# Designing a minibinder against GFA

The target is the glutathione-dependent formaldehyde-activating protein (GFA) from Burkholderiales: MRVPSTPPPYTGACLCGKVQYELTGWPITYYACHCTDCQRRSGAAMRLAMWVERSALTVKQGSPELRTFSFGEGRHRRAKICVDCDTRLWAEPEDKPELAILLPGTLHNHREFEPVAHLWTRSALPWVTIPAGAKQYDTGPADRMELVVLWRQATPTGWSAQNAT

The starting design is a 67-residue minibinder: DDENSADPALIAEVEAKVAEFGFSIRQPRLLFEIFEGTEADDNDEASMVKYYRFMRRLLRIAERFAQ

Modelled complex:
Amino acid sequence: MRVPSTPPPYTGACLCGKVQYELTGWPITYYACHCTDCQRRSGAAMRLAMWVERSALTVKQGSPELRTFSFGEGRHRRAKICVDCDTRLWAEPEDKPELAILLPGTLHNHREFEPVAHLWTRSALPWVTIPAGAKQYDTGPADRMELVVLWRQATPTGWSAQNAT
Amino acid sequence: DDENSADPALIAEVEAKVAEFGFSIRQPRLLFEIFEGTEADDNDEASMVKYYRFMRRLLRIAERFAQ
């Protein structure tokens, strides 16, 4: 599995560069979801979810807007967005104030990361090849803590301890 | 027997395995808050029992994947 050459901090930005941020902690987990809802919401083959401690994200430049998206029947998401270029940077779940779900494509070193697991492979697009080394779930793990454990096992020694400083 | 009382054997099992898997001091409590939606409060014995049971569950998953 691909991992960065150096530990945090990392930097990221929106497409236009007006919003810039720093991630000071190693991710909690990183997975891809191929369910049809994730395909529709992202407008892409899959949704990439990088879980990070919310306090590890610091806006260094610009003012992203916290925007609420409603999906009906009380379902909604909140996300930090650059309103100038429409780049979504991370989601902020209301029910989990310690958590942010980073869109890893906004990290400058995003090409150095690889998701540890793929969820909902039963609905993955037929032309998408999922790496054999990644954990594959037909729908998902029976216990979502599996995603944290898999990520920790792929984490270089000592990098997760840096989140607590 | 008492579900709200900390079991010393459970505590010892969890503490030994936390060190083995390299969790920081704060990270297990962060994971507990994220997954269970509540705080591990040292002054609330019932919350600490839930915390140790959560950690045991997490560590047993880690053992299963480590084979």

The site centers on a target helix whose M145, V148, V149 and L150 offer a nonpolar surface, bordered by the charged D143, E146 and R152. Beside it lie the target's strand residues W51, E53 and L99 and loop residues K96 and E98. The binder covers this area with its second and third helices and the loop leading into the second.

All structures and binding outcomes described here are computed predictions, not measurements. Each step mutates the best design so far, called the template, and is compared with it.

## Step 1: Q27->D

Once Q27->D is made, the predicted interaction with the target is greatly strengthened. Q27, in the binder's second helix, only grazes target R152, S160 and N163, whereas D27 forms a salt bridge with R152. Binder F23 also gains packing against target V148 and V149, and binder R26 against target Q162, while hydrogen bonds from binder F21 and R26 to target R152 and N163 are lost. The gain may come from engaging R152, from the closer packing nearby, or from both. D27 enters the template.

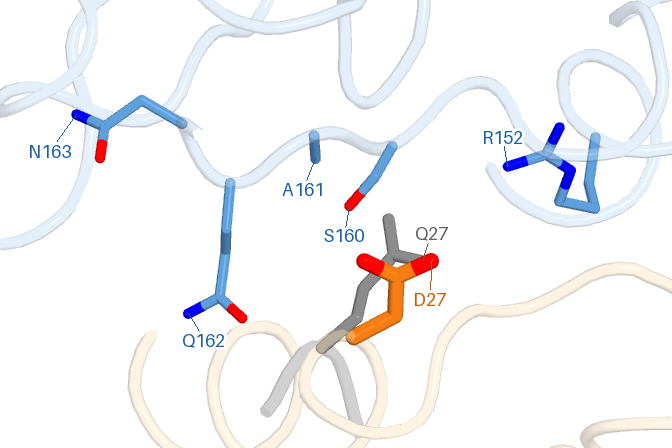
Q27->D near target R152, S160 and N163, with the old side chain in gray, the new one in orange and target residues in blue. These views use one predicted model apiece and draw its polar contacts as dashes; the text follows the consensus of the predictions, so the two can differ.

## Step 2: G22->D/L31->I

Incorporating G22->D/L31->I is expected to reduce affinity sharply. In the template, the backbone of loop residue G22 hydrogen-bonds to target R152, and L31 in the second helix rests on target V148. The variant cannot be placed reliably on the target. Aspartate may restrict a loop that needs glycine's flexibility, or beta-branched isoleucine may fit poorly against V148, but the two effects cannot be separated. Neither mutation is kept.

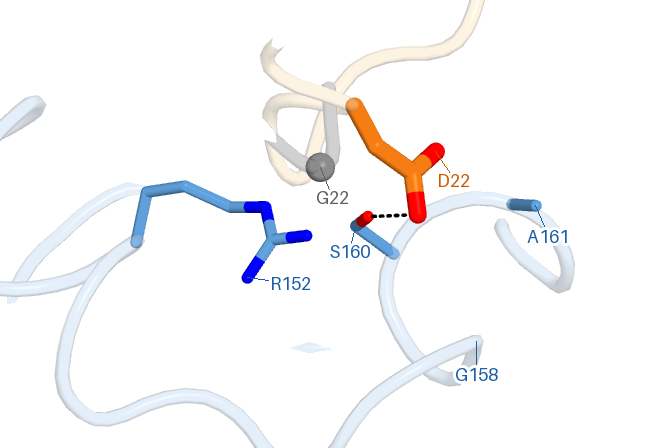
G22->D beside target R152, G158, S160 and A161.

## Step 3: R26->H/E33->Y

R26->H/E33->Y is predicted to impair binding severely. Both positions lie in the binder's second helix, where R26 hydrogen-bonds to target Q162 and E33 sits against the like-charged target E98. No dependable binding mode emerges for the variant. Histidine lacks arginine's reach and usually its charge, while tyrosine adds bulk beside a target loop, so either could be responsible. The template stays as it is.

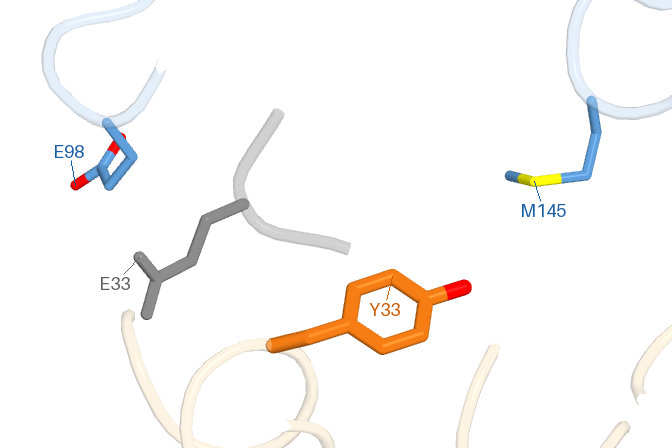
E33->Y near target E98 and M145, with the variant overlaid on the template's pose.

## Step 4: V18->L/E33->A

With V18->L/E33->A in place, the modelled interaction is strengthened. Position 18, in the binder's first helix, makes no lasting target contact as either residue. Binder A33 still touches target E98, but no longer brings a negative charge up to it. Relief of that repulsion is a plausible explanation, although binder E39 now approaches E98 and L18 could be helping within the binder's own fold. Both mutations are carried forward.

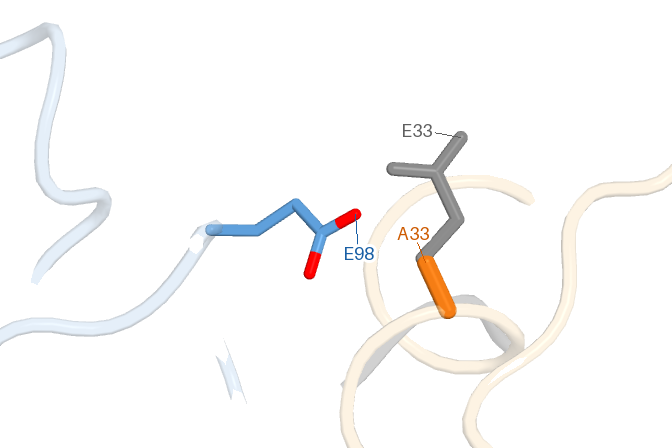
E33->A next to target E98.

## Step 5: L31->E

Incorporating L31->E is expected to cause a large drop in affinity. Binder L31 makes a nonpolar contact with target V148, and with glutamate there the complex has no trustworthy arrangement. The likely cause is the cost of stripping water from a carboxylate to set it against a hydrocarbon side chain. The template retains L31.

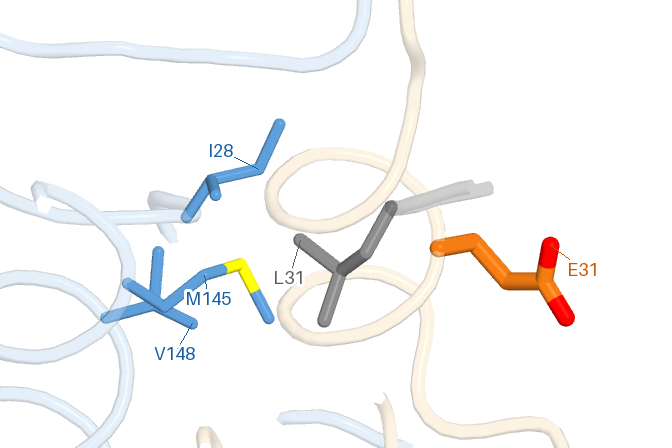
L31->E overlaid on the template's pose, among target I28, M145 and V148.

## Step 6: I34->T/I61->Q

I34->T/I61->Q greatly impairs predicted binding. I34, in the binder's second helix, leans on target L99 and has a backbone hydrogen bond with target K96. I61, in the third helix, lies across target D143, M145, E146 and V149. The variant's position on the target is uncertain. Both replacements are more polar and probably weaken hydrophobic packing, though their shares of the loss are unknown. Both are dropped.

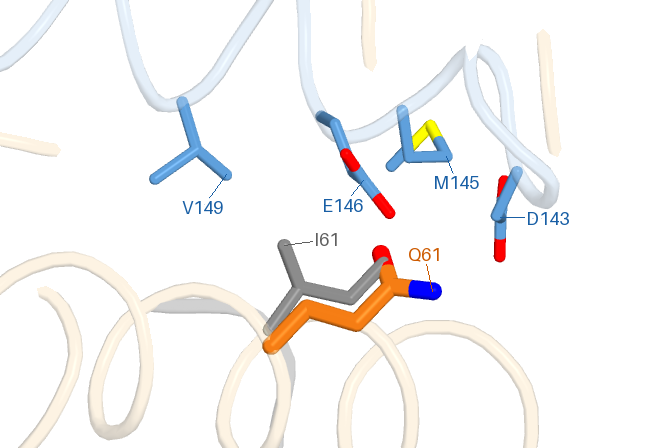
I61->Q overlaid on the template's pose, facing target D143, M145, E146 and V149.

## Step 7: F23->R/A66->I

Once F23->R/A66->I is made, the computed interaction is badly undermined. Binder loop residue F23 lies against target V149 and R152, while A66, at the end of the third helix, only brushes target Q153. The variant has no well-defined placement. Exchanging an aromatic ring for a positive charge beside R152 seems the likelier problem, but I66 is not tested alone. The template is unchanged.

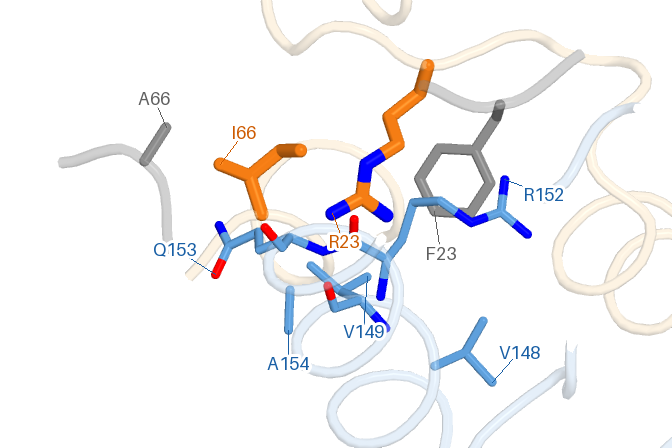
F23->R/A66->I overlaid on the template's pose, along target V148, V149, R152 and Q153.

## Step 8: L31->D

Introducing L31->D is predicted to reduce affinity steeply. Leucine's contact with target V148 gives way to a complex too uncertain to interpret. Aspartate carries the same charge as glutamate on a shorter side chain and is also a poor helix former, so it probably suits neither the nonpolar surface nor the binder's helix. L31 stays.

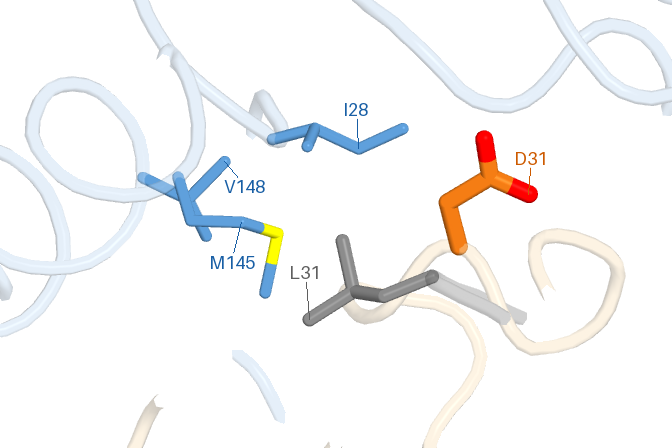
L31->D overlaid on the template's pose, with target I28, M145 and V148.

## Step 9: L30->Y/F65->Y

L30->Y/F65->Y makes modelled binding much weaker. In the binder's second helix, Y30 keeps leucine's contact with target E53 but trades target E98 for I28. In the third, Y65 keeps the packing against target E146, V149 and L150, adding a hydrogen bond to E146 and a backbone one to Q153.

However, binder R26 loses its salt bridge with target E53, and binder A33 leaves target E98. The larger ring at position 30 may disturb these neighbors, although Y65 could also carry a cost. The variant is set aside despite its new hydrogen bonds.

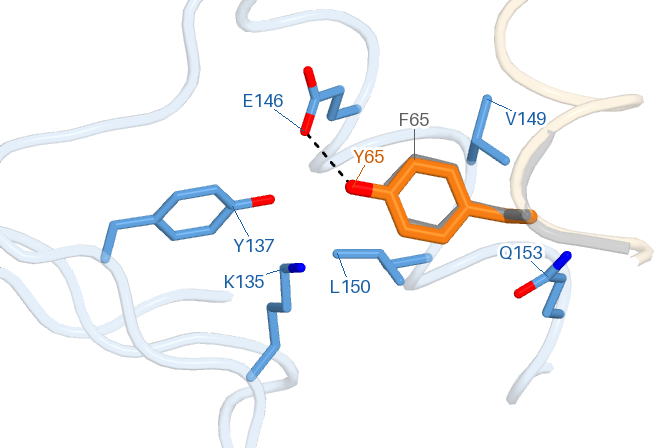
F65->Y among target Y137, E146, V149, L150 and Q153.

## Step 10: F65->S

After F65->S, the predicted interaction is weakened. The binder's phenyl ring covers target E146, V149 and L150, whereas serine scarcely reaches V149 and Q153. Binder A62 settles onto V149, but binder I61 loses target M145 and the salt bridge from binder R64 to target E146 breaks. The ring appears both to cover nonpolar surface and to help seat the third helix. F65 is retained.

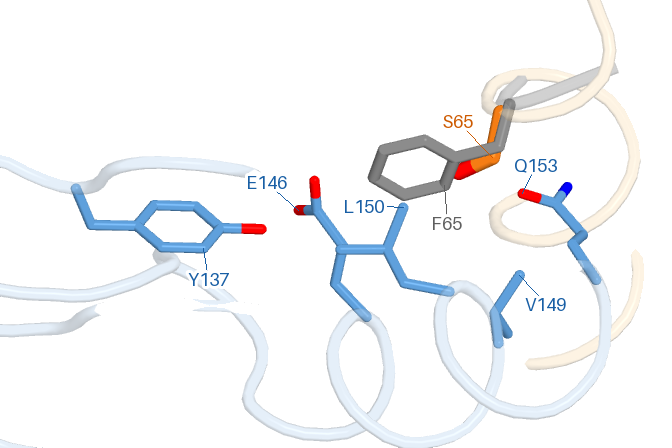
F65->S opposite target E146, V149, L150 and Q153.

## Step 11: F35->M/A66->N

Incorporating F35->M/A66->N is expected to lower affinity. F35, in the binder's second helix, spans target W51, R144, M145 and V148. Methionine keeps only W51 and M145. Binder N66, like alanine, makes just a glancing contact with target Q153, and binder A62 gains packing on target V149. Loss of the broad aromatic face is the more apparent cause, though it is not isolated. Neither mutation is adopted.

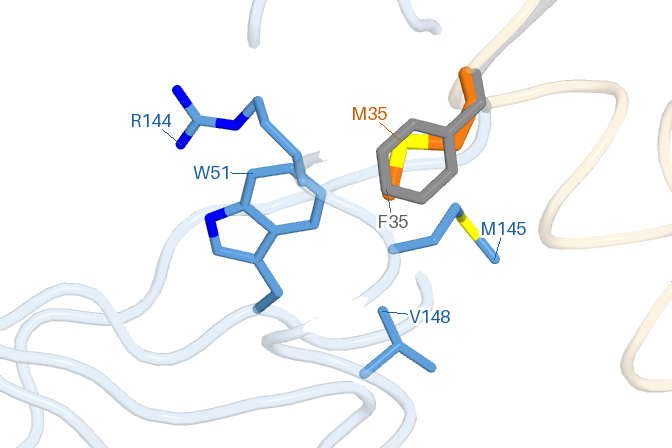
F35->M beside target W51, R144, M145 and V148.

## Step 12: I61->K/F65->L

I61->K/F65->L is predicted to impair binding. Both third-helix positions keep their packing partners, and K61 adds a salt bridge with target D143. Elsewhere, binder R26 exchanges its salt bridge with target E53 for a hydrogen bond to target Q162. The new charge pair may not make up for placing lysine near nonpolar M145 and V149, or leucine may fill the space less well than the ring. The template does not change.

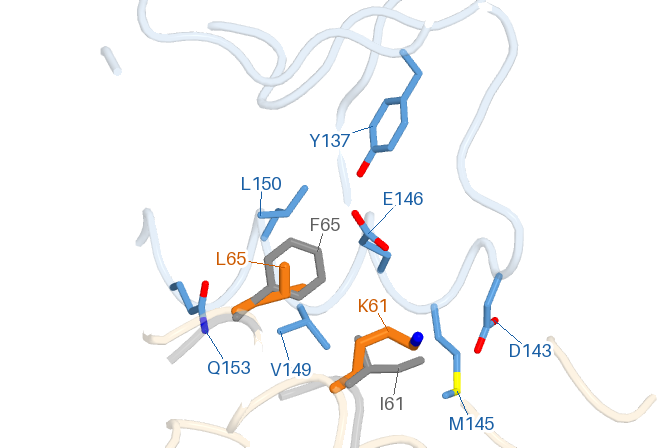
I61->K/F65->L along target D143, M145, E146, V149 and L150.

## Step 13: L31->M/A62->M

Once L31->M/A62->M is made, the modelled interaction is strongly undermined. Binder M31 still meets target V148. In the third helix, M62 packs against target V149, which alanine hardly reaches, while binder F23 loses its own contact with V149. Crowding around that valine is possible, but such modest contact changes do not explain so large a loss. Both mutations are discarded.

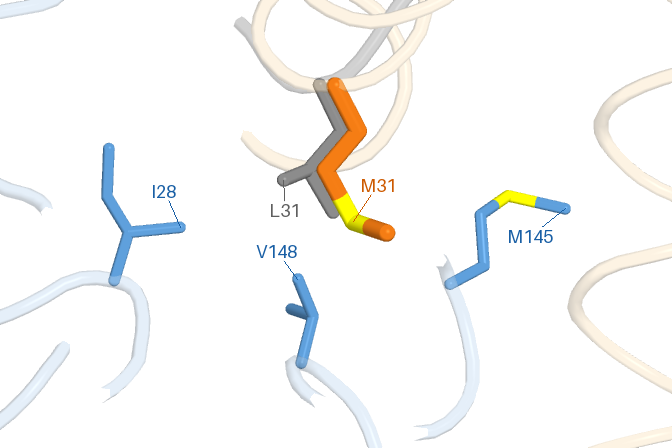
L31->M near target I28, M145 and V148.

## Step 14: L31->N

Incorporating L31->N is expected to reduce affinity greatly. The binder adopts a different pose, in which N31 is away from target V148, hydrogen-bonds to the backbone of target R152 and T155, and touches Q153. Asparagine is neutral, so together with the acidic replacements this suggests that polarity is unwelcome here even without a charge. The template keeps L31.

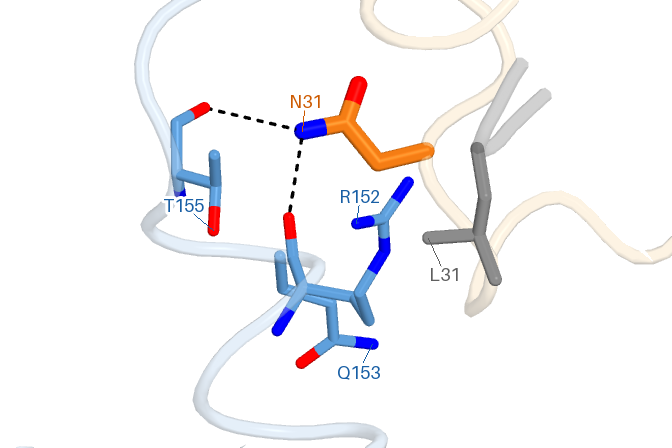
L31->N near target R152, Q153 and T155, with the template binder overlaid on the variant's pose.

## Step 15: D27->L/P28->L

D27->L/P28->L improves predicted binding. Binder L27 packs against target R152 in place of the salt bridge, and position 28 has no persistent target contact before or after. Binder F23 gains target V148 and binder A62 gains V149, while binder I61 loses M145. Leucine may suit the aliphatic stem of arginine, and replacing proline may let the start of the second helix settle differently. Neither can be credited alone, and both enter the template.

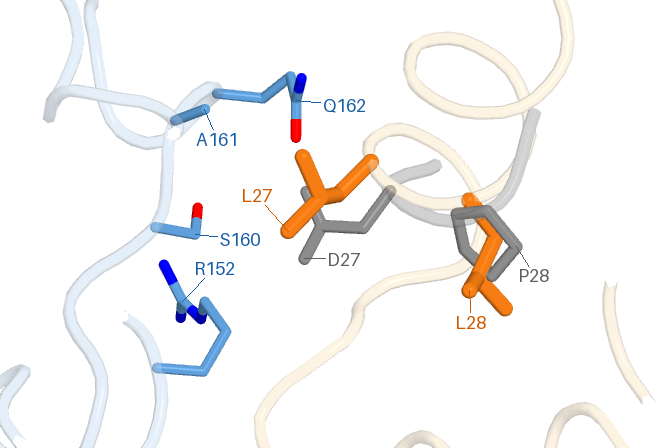
D27->L/P28->L beside target R152, S160, A161 and Q162.

## Step 16: L27->E

With L27->E made, the predicted interaction remains about as strong as in the template. Binder E27 forms a salt bridge with target R152 where leucine packs against it. Packing elsewhere shifts both ways: binder I34 gains target W51 and binder R57 and I61 gain M145, while binder F23 loses V149 and binder L30 loses I28. Charge pairing and nonpolar contact seem to be comparable ways of engaging R152. The template keeps L27.

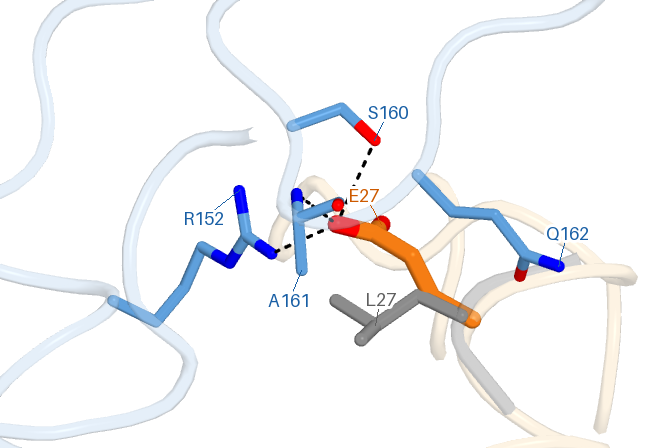
L27->E beside target R152, S160, A161 and Q162.

## The resulting design

The best design comes from step 15. It differs from the start by V18->L/Q27->L/P28->L/E33->A and is predicted to bind far better, with a confidently modelled interface.

Its sequence is: DDENSADPALIAEVEAKLAEFGFSIRLLRLLFAIFEGTEADDNDEASMVKYYRFMRRLLRIAERFAQ

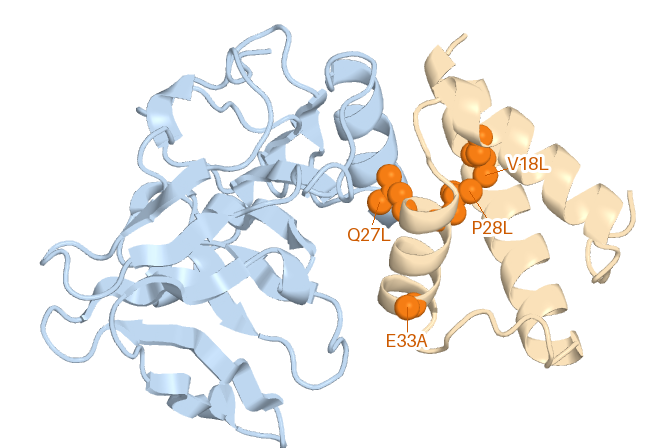
The whole final complex, with the target in pale blue, the binder in pale orange and the side chains that differ from the start as orange spheres.

## What this target wants from a binder

The predictions favor a hydrophobic face over target M145, V148, V149 and L150, extending to W51 and L99. Binder F23, L31, I34, F35, I61 and F65 supply it, supported by F54 and L58. Single mutations make the clearest case for leucine at 31 and a large nonpolar side chain at 65, where phenylalanine fares best. The evidence for F23, I34, F35 and I61 comes from paired mutations.

Around that face, the favored design keeps binder R26, R57 and R64 paired with target E53, D143 and E146, respectively. Target R152 is met by the backbone of binder G22 and by position 27, where leucine and glutamate serve about equally. A small neutral residue at binder position 33 and leucines at 18 and 28 belong to favorable pairs, without individual proof.

The predictions argue against polar or charged residues in the hydrophobic face, above all at 31, and against shrinking its aromatic side chains. Extra bulk at binder positions 30, 33 or 62 also calls for caution, since each appears in a strongly unfavorable pair. An added hydrogen bond or salt bridge is no assurance of better predicted binding when the surrounding contacts are disturbed.